# Fitting a nanobody to a hydrophobic face with a polar rim

How does a binder cover an oily patch while accommodating the polar groups around it? The target, known as Putative small protein, presents hydrophobic side chains on its strands, bordered by amides and charges. Burying the former is generally favorable, whereas stripping water from the latter costs energy unless they find new partners.

Target sequence: MDINRNLSKEPESLFYYQPGDLVILKHAELNSPIMLVQEKVTRQFKQGGKICDMFKGMKCIWFDKNNVLQEAIFSTKDLQLYK

Starting nanobody (VHH): DVQLVESGGGLVQAGGSLRVSCAASGRTSSLDIMGWFRQAPGKEREFVAAIFLRGGLAYYADSVKGRFTISRDSAKNTVYLQMNSLKPEDTAVYYCAAVTINGAGSLSPTGFWSYWGQGTQVTVSS

Backbone model:
Amino acid sequence: MDINRNLSKEPESLFYYQPGDLVILKHAELNSPIMLVQEKVTRQFKQGGKICDMFKGMKCIWFDKNNVLQEAIFSTKDLQLYK
Amino acid sequence: DVQLVESGGGLVQAGGSLRVSCAASGRTSSLDIMGWFRQAPGKEREFVAAIFLRGGLAYYADSVKGRFTISRDSAKNTVYLQMNSLKPEDTAVYYCAAVTINGAGSLSPTGFWSYWGQGTQVTVSS
């Protein structure tokens, strides 16, 4: 990925994932479920009289091994695209 | 809002095939997943199959793998369940259900499935 995306600010490689993307966990476990990115999660806070958003993670949904739908919020650094 | 309408149920002999359909209307661009559940008399509603509307990845309950195929027609907002090699234990009301992009999160036991159809009866005679 392009390293100059970090010229002034950090981040999280934040916005690689869009609603509808399929992703898996980067962790070493071989059995990551294939998950659907559902939305970006932000928390609102007030600063200087303005409402601002802080990025919290990507909400993903997936089917577990018992075919039950699950949801969780993951940091983008823990995810990678599934094809 | 989204409305889901199933069709195609009926009576079929064991070993036969049937295709049920679920047409979605309304604000369908927000849907992430569509799927099928079934409920036999006296039993809990159980998962049958689901498909991610983006990418087309499908999931099946173990009891139907190899016999049932879920598919979609994106141009028509319609999902199909092709049921082959039907057995009497497949007899149930089949419900279409859907999950939305921004509507997940649930106060009900079925979790994240936000929209449900009225169901279509499938009866498999021996």

Numbering runs sequentially along each chain and follows no antibody scheme. Nothing here is measured in the laboratory: all structures and binding effects are model predictions.

At the start, binder I33, F47, A50, F52, Y59 and W113 gather around target F63, while binder I33, V99 and F112 meet target L69. Each mutant is made from the current lead, the best design so far, and compared with it.

## 1. R54Y

What happens when tyrosine replaces R54 in CDR2?

Computed binding goes down. The arginine lies against target P19 and G20, where a loop joins a strand. A rigid ring may fit there less easily than a flexible chain, but the mutant cannot be placed reliably, so its contacts are unknown. The starting design remains the current lead.

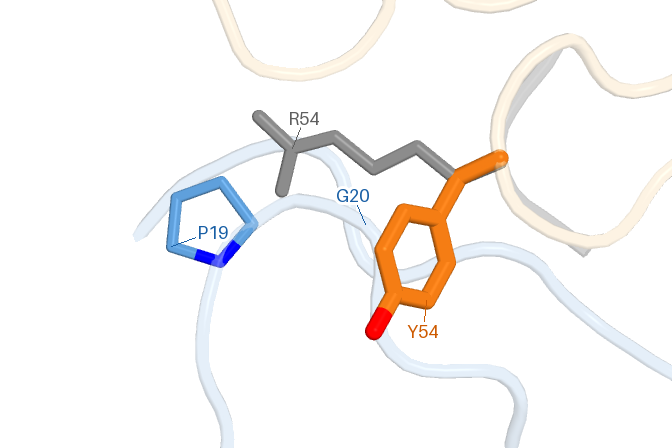
R54Y overlaid on the earlier pose near target P19 and G20, with the old side chain gray, the new one orange and target residues blue. The close-ups each come from a single predicted structure, whose polar contacts are dashed; some don't hold up in repeat predictions, and the text doesn't count them.

## 2. F52L + Y59K

How does CDR2 fare with leucine at 52 and lysine at 59?

The mutant is predicted to bind worse and is set aside. Both original rings touch target F63, and F52 also reaches target L36. No dependable pose emerges. Losing aromatic surface and bringing a charge toward a hydrophobic patch could each be costly.

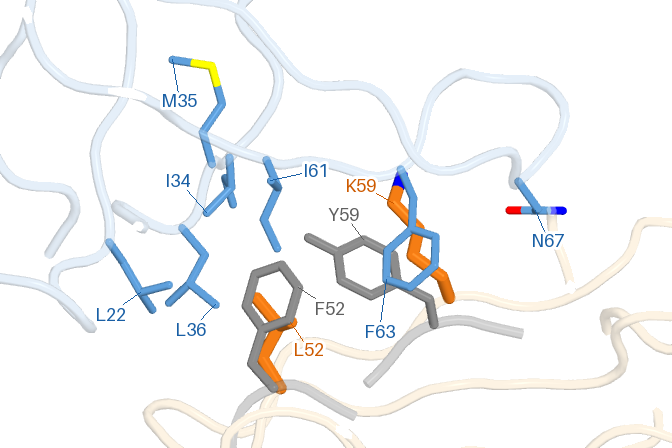
F52L + Y59K near target L22, I34, L36, F63 and N67.

## 3. F112L

Does exchanging F112 in CDR3 for leucine matter?

Computed binding is about the same, and the current lead stays. Leucine rests against target L69 and E71 as phenylalanine does, suggesting that this contact does not require an aromatic ring.

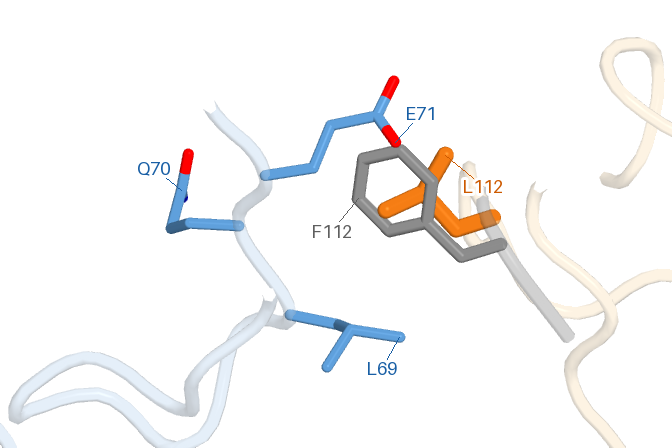
F112L beside target L69, Q70 and E71.

## 4. N102Y + F112Y

What do tyrosines at CDR3 positions 102 and 112 do?

They are predicted to diminish binding and are not kept. In the current lead, N102 only grazes target E39, while F112 meets target L69 and E71. The mutant's placement is uncertain. Extra bulk at 102 or a poorly accommodated hydroxyl at 112 might be responsible.

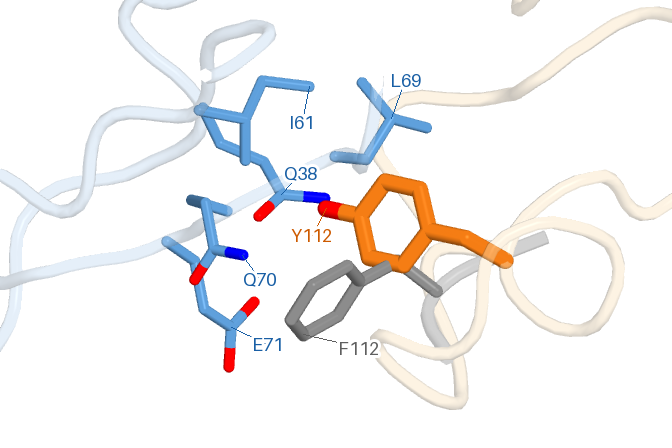
F112Y with target Q38, I61, L69, Q70 and E71.

## 5. R54G + F112Y

What if tyrosine at 112 is paired with glycine at CDR2 position 54?

This mutant is inferior by the score and is dropped. Glycine removes the side chain that lies on target P19 and G20, and no reliable pose shows whether Y112 still meets target L69. Both mutants carrying F112Y lose ground, which casts suspicion on it, although neither isolates it.

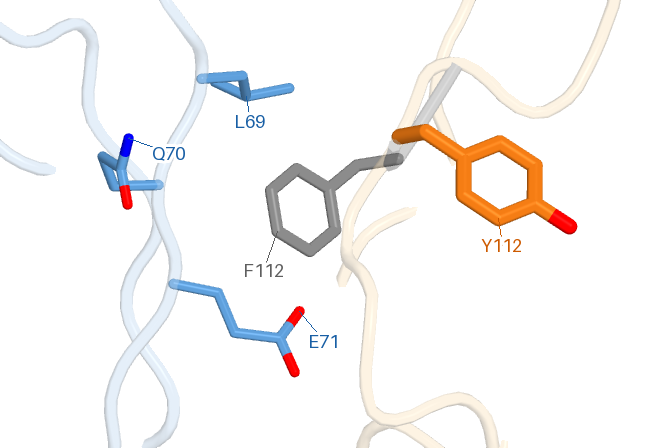
F112Y overlaid on the earlier pose beside target L69, Q70 and E71.

## 6. A50W

How does tryptophan compare with alanine at CDR2 position 50?

Computed binding falls, so alanine stays. Its methyl group already touches target F63, amid several other binder side chains. An indole probably overfills that space, though the mutant yields no trustworthy geometry to confirm a clash.

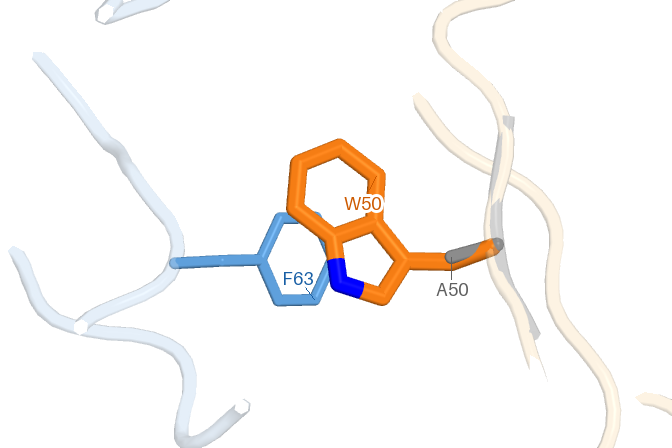
A50W overlaid on the earlier pose next to target F63.

## 7. Y59V

What follows from putting valine in place of Y59 in CDR2?

The mutant is predicted to bind worse, and tyrosine is retained. Its ring leans on target F63, which a short, branched valine may be unable to cover. The new pose is unresolved, but this single replacement ties the loss to position 59.

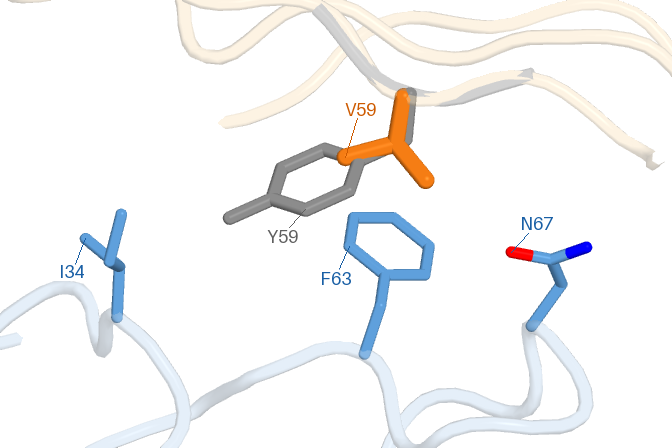
Y59V overlaid on the earlier pose near target I34, F63 and N67.

## 8. I101L + N102D

What is the effect of leucine at 101 and aspartate at 102 in CDR3?

Computed binding goes down, and the pair is discarded. I101 brushes target Q38 and E39, and N102 brushes E39; the mutant has no settled placement. Aspartate might repel that glutamate, but such faint contacts do not establish a cause.

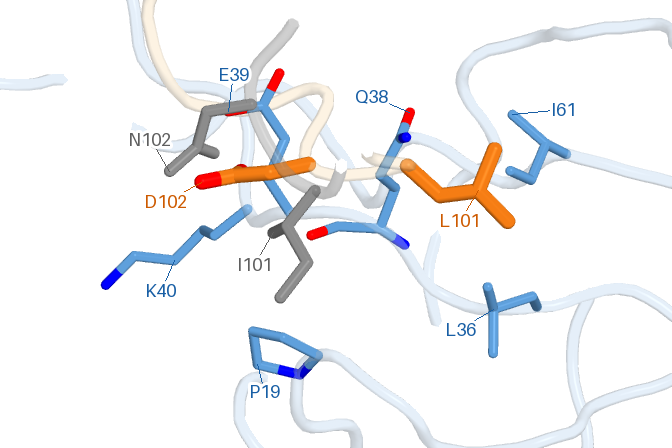
I101L + N102D overlaid on the earlier pose near target P19, Q38, E39 and K40.

## 9. I33W + Y59D

How does tryptophan at CDR1 position 33 combine with aspartate at CDR2 position 59?

The combination is inferior by the score, leaving the starting design in place. I33 nestles among target I61, F63 and L69, and Y59 also meets F63. With no credible pose for the mutant, crowding by tryptophan and charge beside the hydrophobic patch are both plausible explanations.

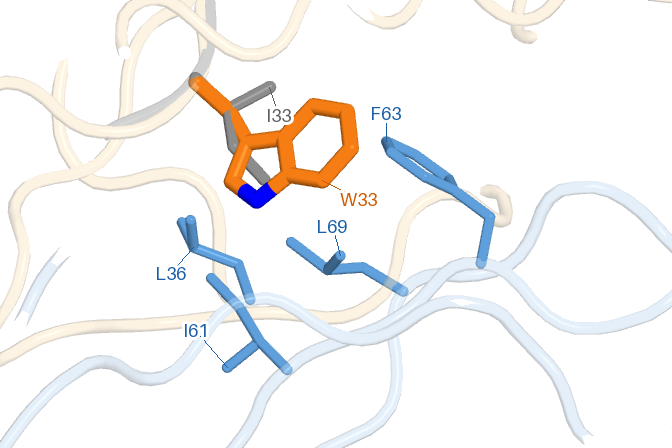
I33W overlaid on the earlier pose among target L36, I61, F63 and L69.

## 10. D32A + F112I

What comes of alanine at CDR1 position 32 with isoleucine at CDR3 position 112?

Computed binding goes up sharply, and this mutant becomes the current lead. A32 keeps the contact with target L36 but gives up aspartate's contact and hydrogen bond with target Q38. I112 retains target L69 and E71 and adds I61 and Q70.

Elsewhere, binder R54 gains a hydrogen bond to the backbone of target G20 and a salt bridge with target D21. Binder I101 settles against target P19, while binder I33 loses target I61. Removing a charge beside a leucine and reshaping position 112 may let the whole nanobody seat differently, but neither replacement can be credited alone.

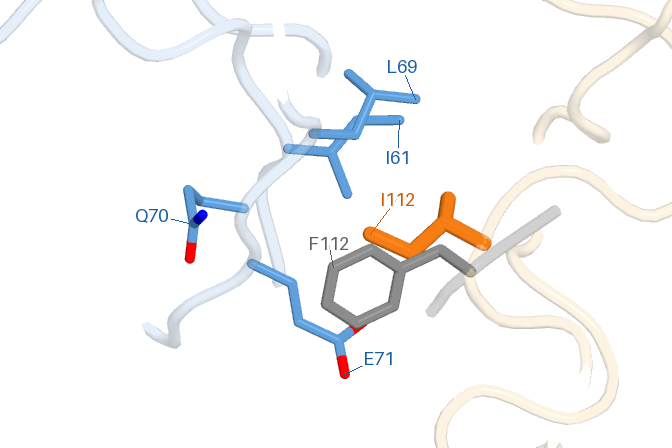
F112I against target I61, L69, Q70 and E71.

## 11. I33T + Y59I

How do threonine at CDR1 position 33 and isoleucine at CDR2 position 59 perform?

The mutant is predicted to bind far worse and is rejected. In the current lead, I33 touches target F63 and L69, and Y59 touches F63. The mutant cannot be positioned with confidence. A smaller, polar residue at 33 and the loss of a ring at 59 probably leave that patch poorly covered.

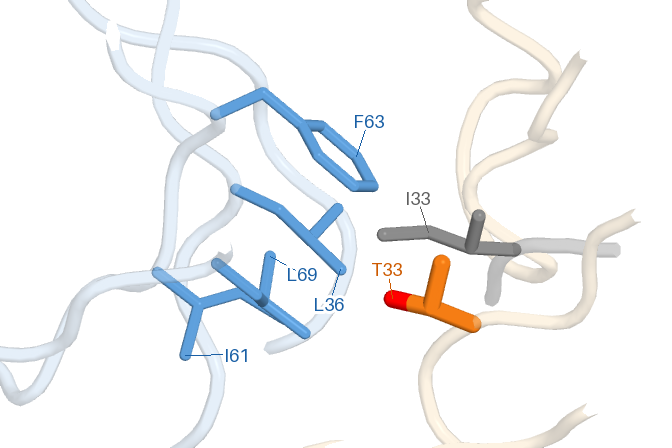
I33T near target L36, I61, F63 and L69.

## 12. Y59T + S106I

What about threonine at 59 together with isoleucine at CDR3 position 106?

Computed binding drops steeply, so neither is adopted. T59 still touches target F63 and even adds a hydrogen bond to target N67. S106 skims target K59 and E71, whereas I106 finds no lasting partner. Less aromatic surface or an oily group near charges could hurt, but the contacts do not explain so large a loss.

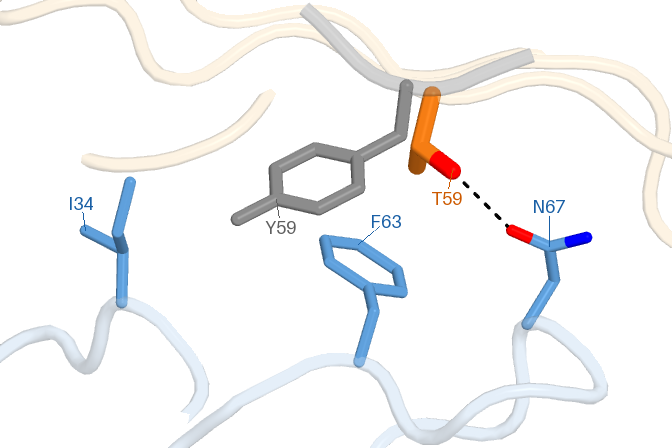
Y59T with target I34, F63 and N67.

## 13. N102Q + I112W

How does CDR3 respond to glutamine at 102 and tryptophan at 112?

The mutant is level by the score, and the current lead stands. W112 meets the same target residues as isoleucine: I61, L69, Q70 and E71. Position 102 remains marginal. Binder A104 and S106 gain hydrogen bonds to target Q38 and E71, respectively, while binder T100 loses its backbone bond to Q38 and binder F47 leaves target F63. These changes may offset one another.

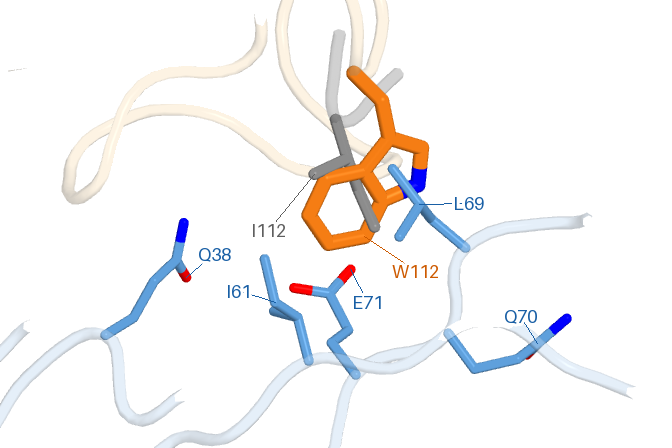
I112W with target Q38, I61, L69, Q70 and E71.

## 14. F52I + P109R

What results from isoleucine at CDR2 position 52 and arginine at CDR3 position 109?

The pair is predicted to boost binding, and both enter the current lead. F52, which by now touches target L22 and F63, gives way to an isoleucine touching only L22. P109 has no persistent contact, and R109 sits near the like charge of target K59. Neither change looks favorable locally. However, binder N102 gains a backbone-to-backbone hydrogen bond with target Q38, so an adjustment of CDR3 may account for the gain.

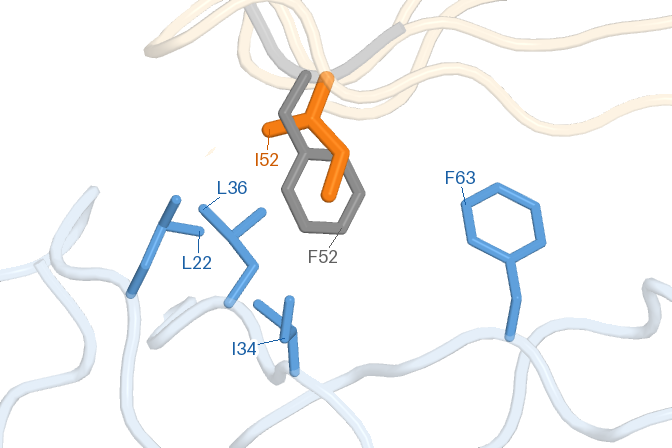
F52I near target L22, I34, L36 and F63.

## 15. R109P + I112F

What happens when CDR3 positions 109 and 112 return to proline and phenylalanine?

Computed binding is essentially unchanged, so R109 and I112 stay. Proline removes the charge near target K59, and F112 keeps isoleucine's partners. Binder S106 gains hydrogen bonds to target E71, but binder N102 loses its bond to target Q38, and binder I33 loses target L36 and L69. The tie hints that neither R109 nor I112 is essential, although opposing effects could be cancelling.

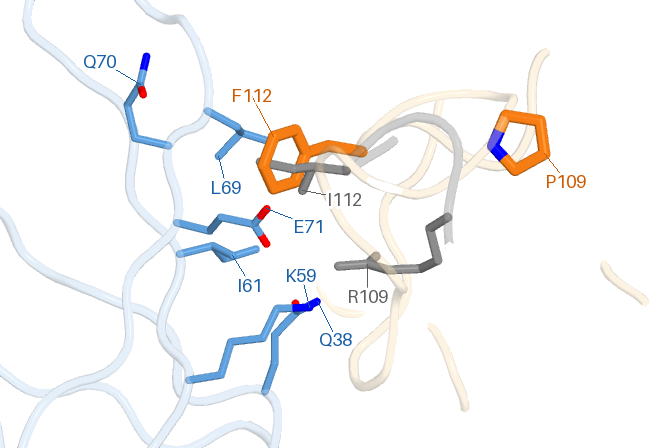
R109P + I112F near target Q38, K59, I61, L69 and E71.

## 16. G103P

What does proline do in place of G103 in CDR3?

This mutant is superior by the score and becomes the current lead. Glycine hardly reaches target E39, whereas proline rests against both Q38 and E39. Binder I33 also regains target I61. The gain belongs to this one replacement, whose ring probably supplies contact surface while restricting the loop to a suitable shape.

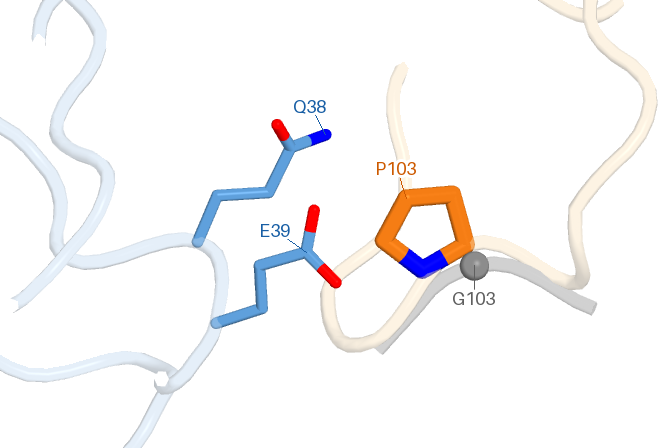
G103P beside target Q38 and E39.

## 17. L57R

How does arginine compare with leucine at CDR2 position 57?

Predicted binding holds steady, and leucine remains. Both lie against target I34, and arginine adds a hydrogen bond to target Y82. That bond may only repay the cost of taking water from a long, charged side chain and holding it still.

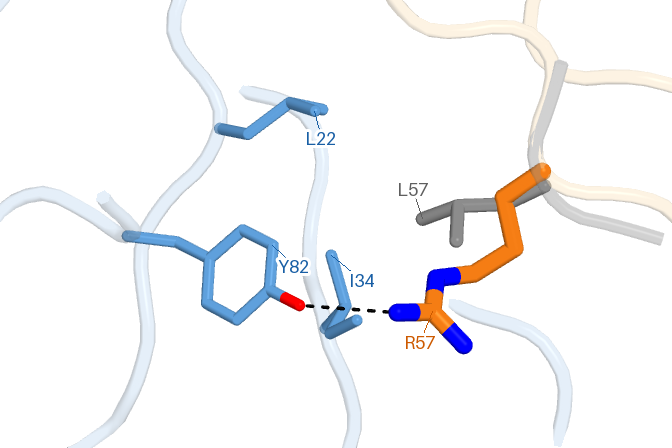
L57R with target L22, I34 and Y82.

## 18. Y59L + I112V

How does the nanobody fare with leucine at CDR2 position 59 and valine at CDR3 position 112?

It is predicted to bind worse, and the pair is not kept. L59 preserves the contact with target F63, but binder F47 loses its own. V112 holds target I61, L69 and E71 without reaching Q70. Two smaller side chains may leave the interface looser, though their shares cannot be separated.

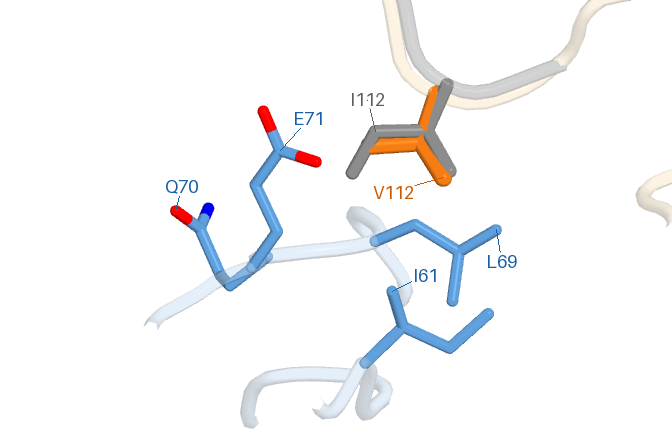
I112V against target I61, L69, Q70 and E71.

## What the predictions favor

The best design overall is mutant 16, carrying D32A + F52I + G103P + P109R + F112I. It is predicted to bind far better than the start, with a confidently modelled interface.

Final sequence: DVQLVESGGGLVQAGGSLRVSCAASGRTSSLAIMGWFRQAPGKEREFVAAIILRGGLAYYADSVKGRFTISRDSAKNTVYLQMNSLKPEDTAVYYCAAVTINPAGSLSRTGIWSYWGQGTQVTVSS

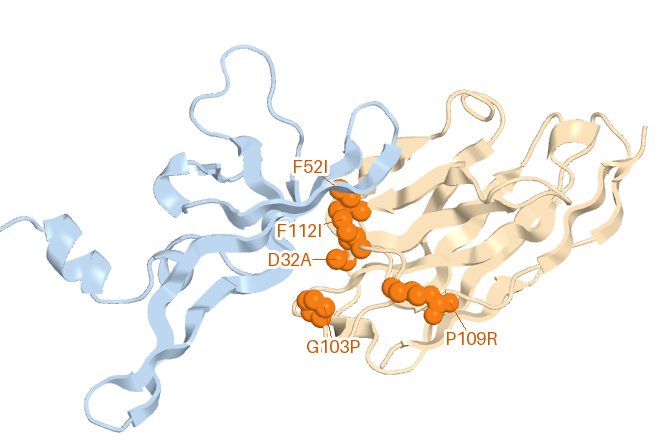
The whole final complex, with the target pale blue, the binder pale orange and side chains that differ from the start as orange spheres.

The predictions favor close hydrophobic cover over target L36, I61, F63 and L69. On the binder, that means an aliphatic I33, a small A50, and aromatic rings at F47, Y59 and W113. Every mutant that replaces Y59 is inferior by the score, although only valine is tested alone. Position 112 is more accommodating: leucine, isoleucine, phenylalanine and tryptophan each appear tolerated in the settings tried.

At the rim, the favored design pairs binder R54 with target G20 and D21, and uses backbone hydrogen bonds from binder Y60 to target N67 and from binder T100 and N102 to target Q38. Proline at binder position 103, against target Q38 and E39, is the only gain isolated to one replacement. A small, neutral residue at 32 and isoleucine at 52 are supported only as members of pairs.

The predictions argue against great bulk at binder position 50 and against giving up R54 or Y59. More tentatively, they discourage very large or polar residues at 33, tyrosine at 112, an acid near target E39 and a hydrophobic residue at 106. An added hydrogen bond does not by itself ensure better computed binding, so the fit around the hydrophobic patch is the first thing to preserve.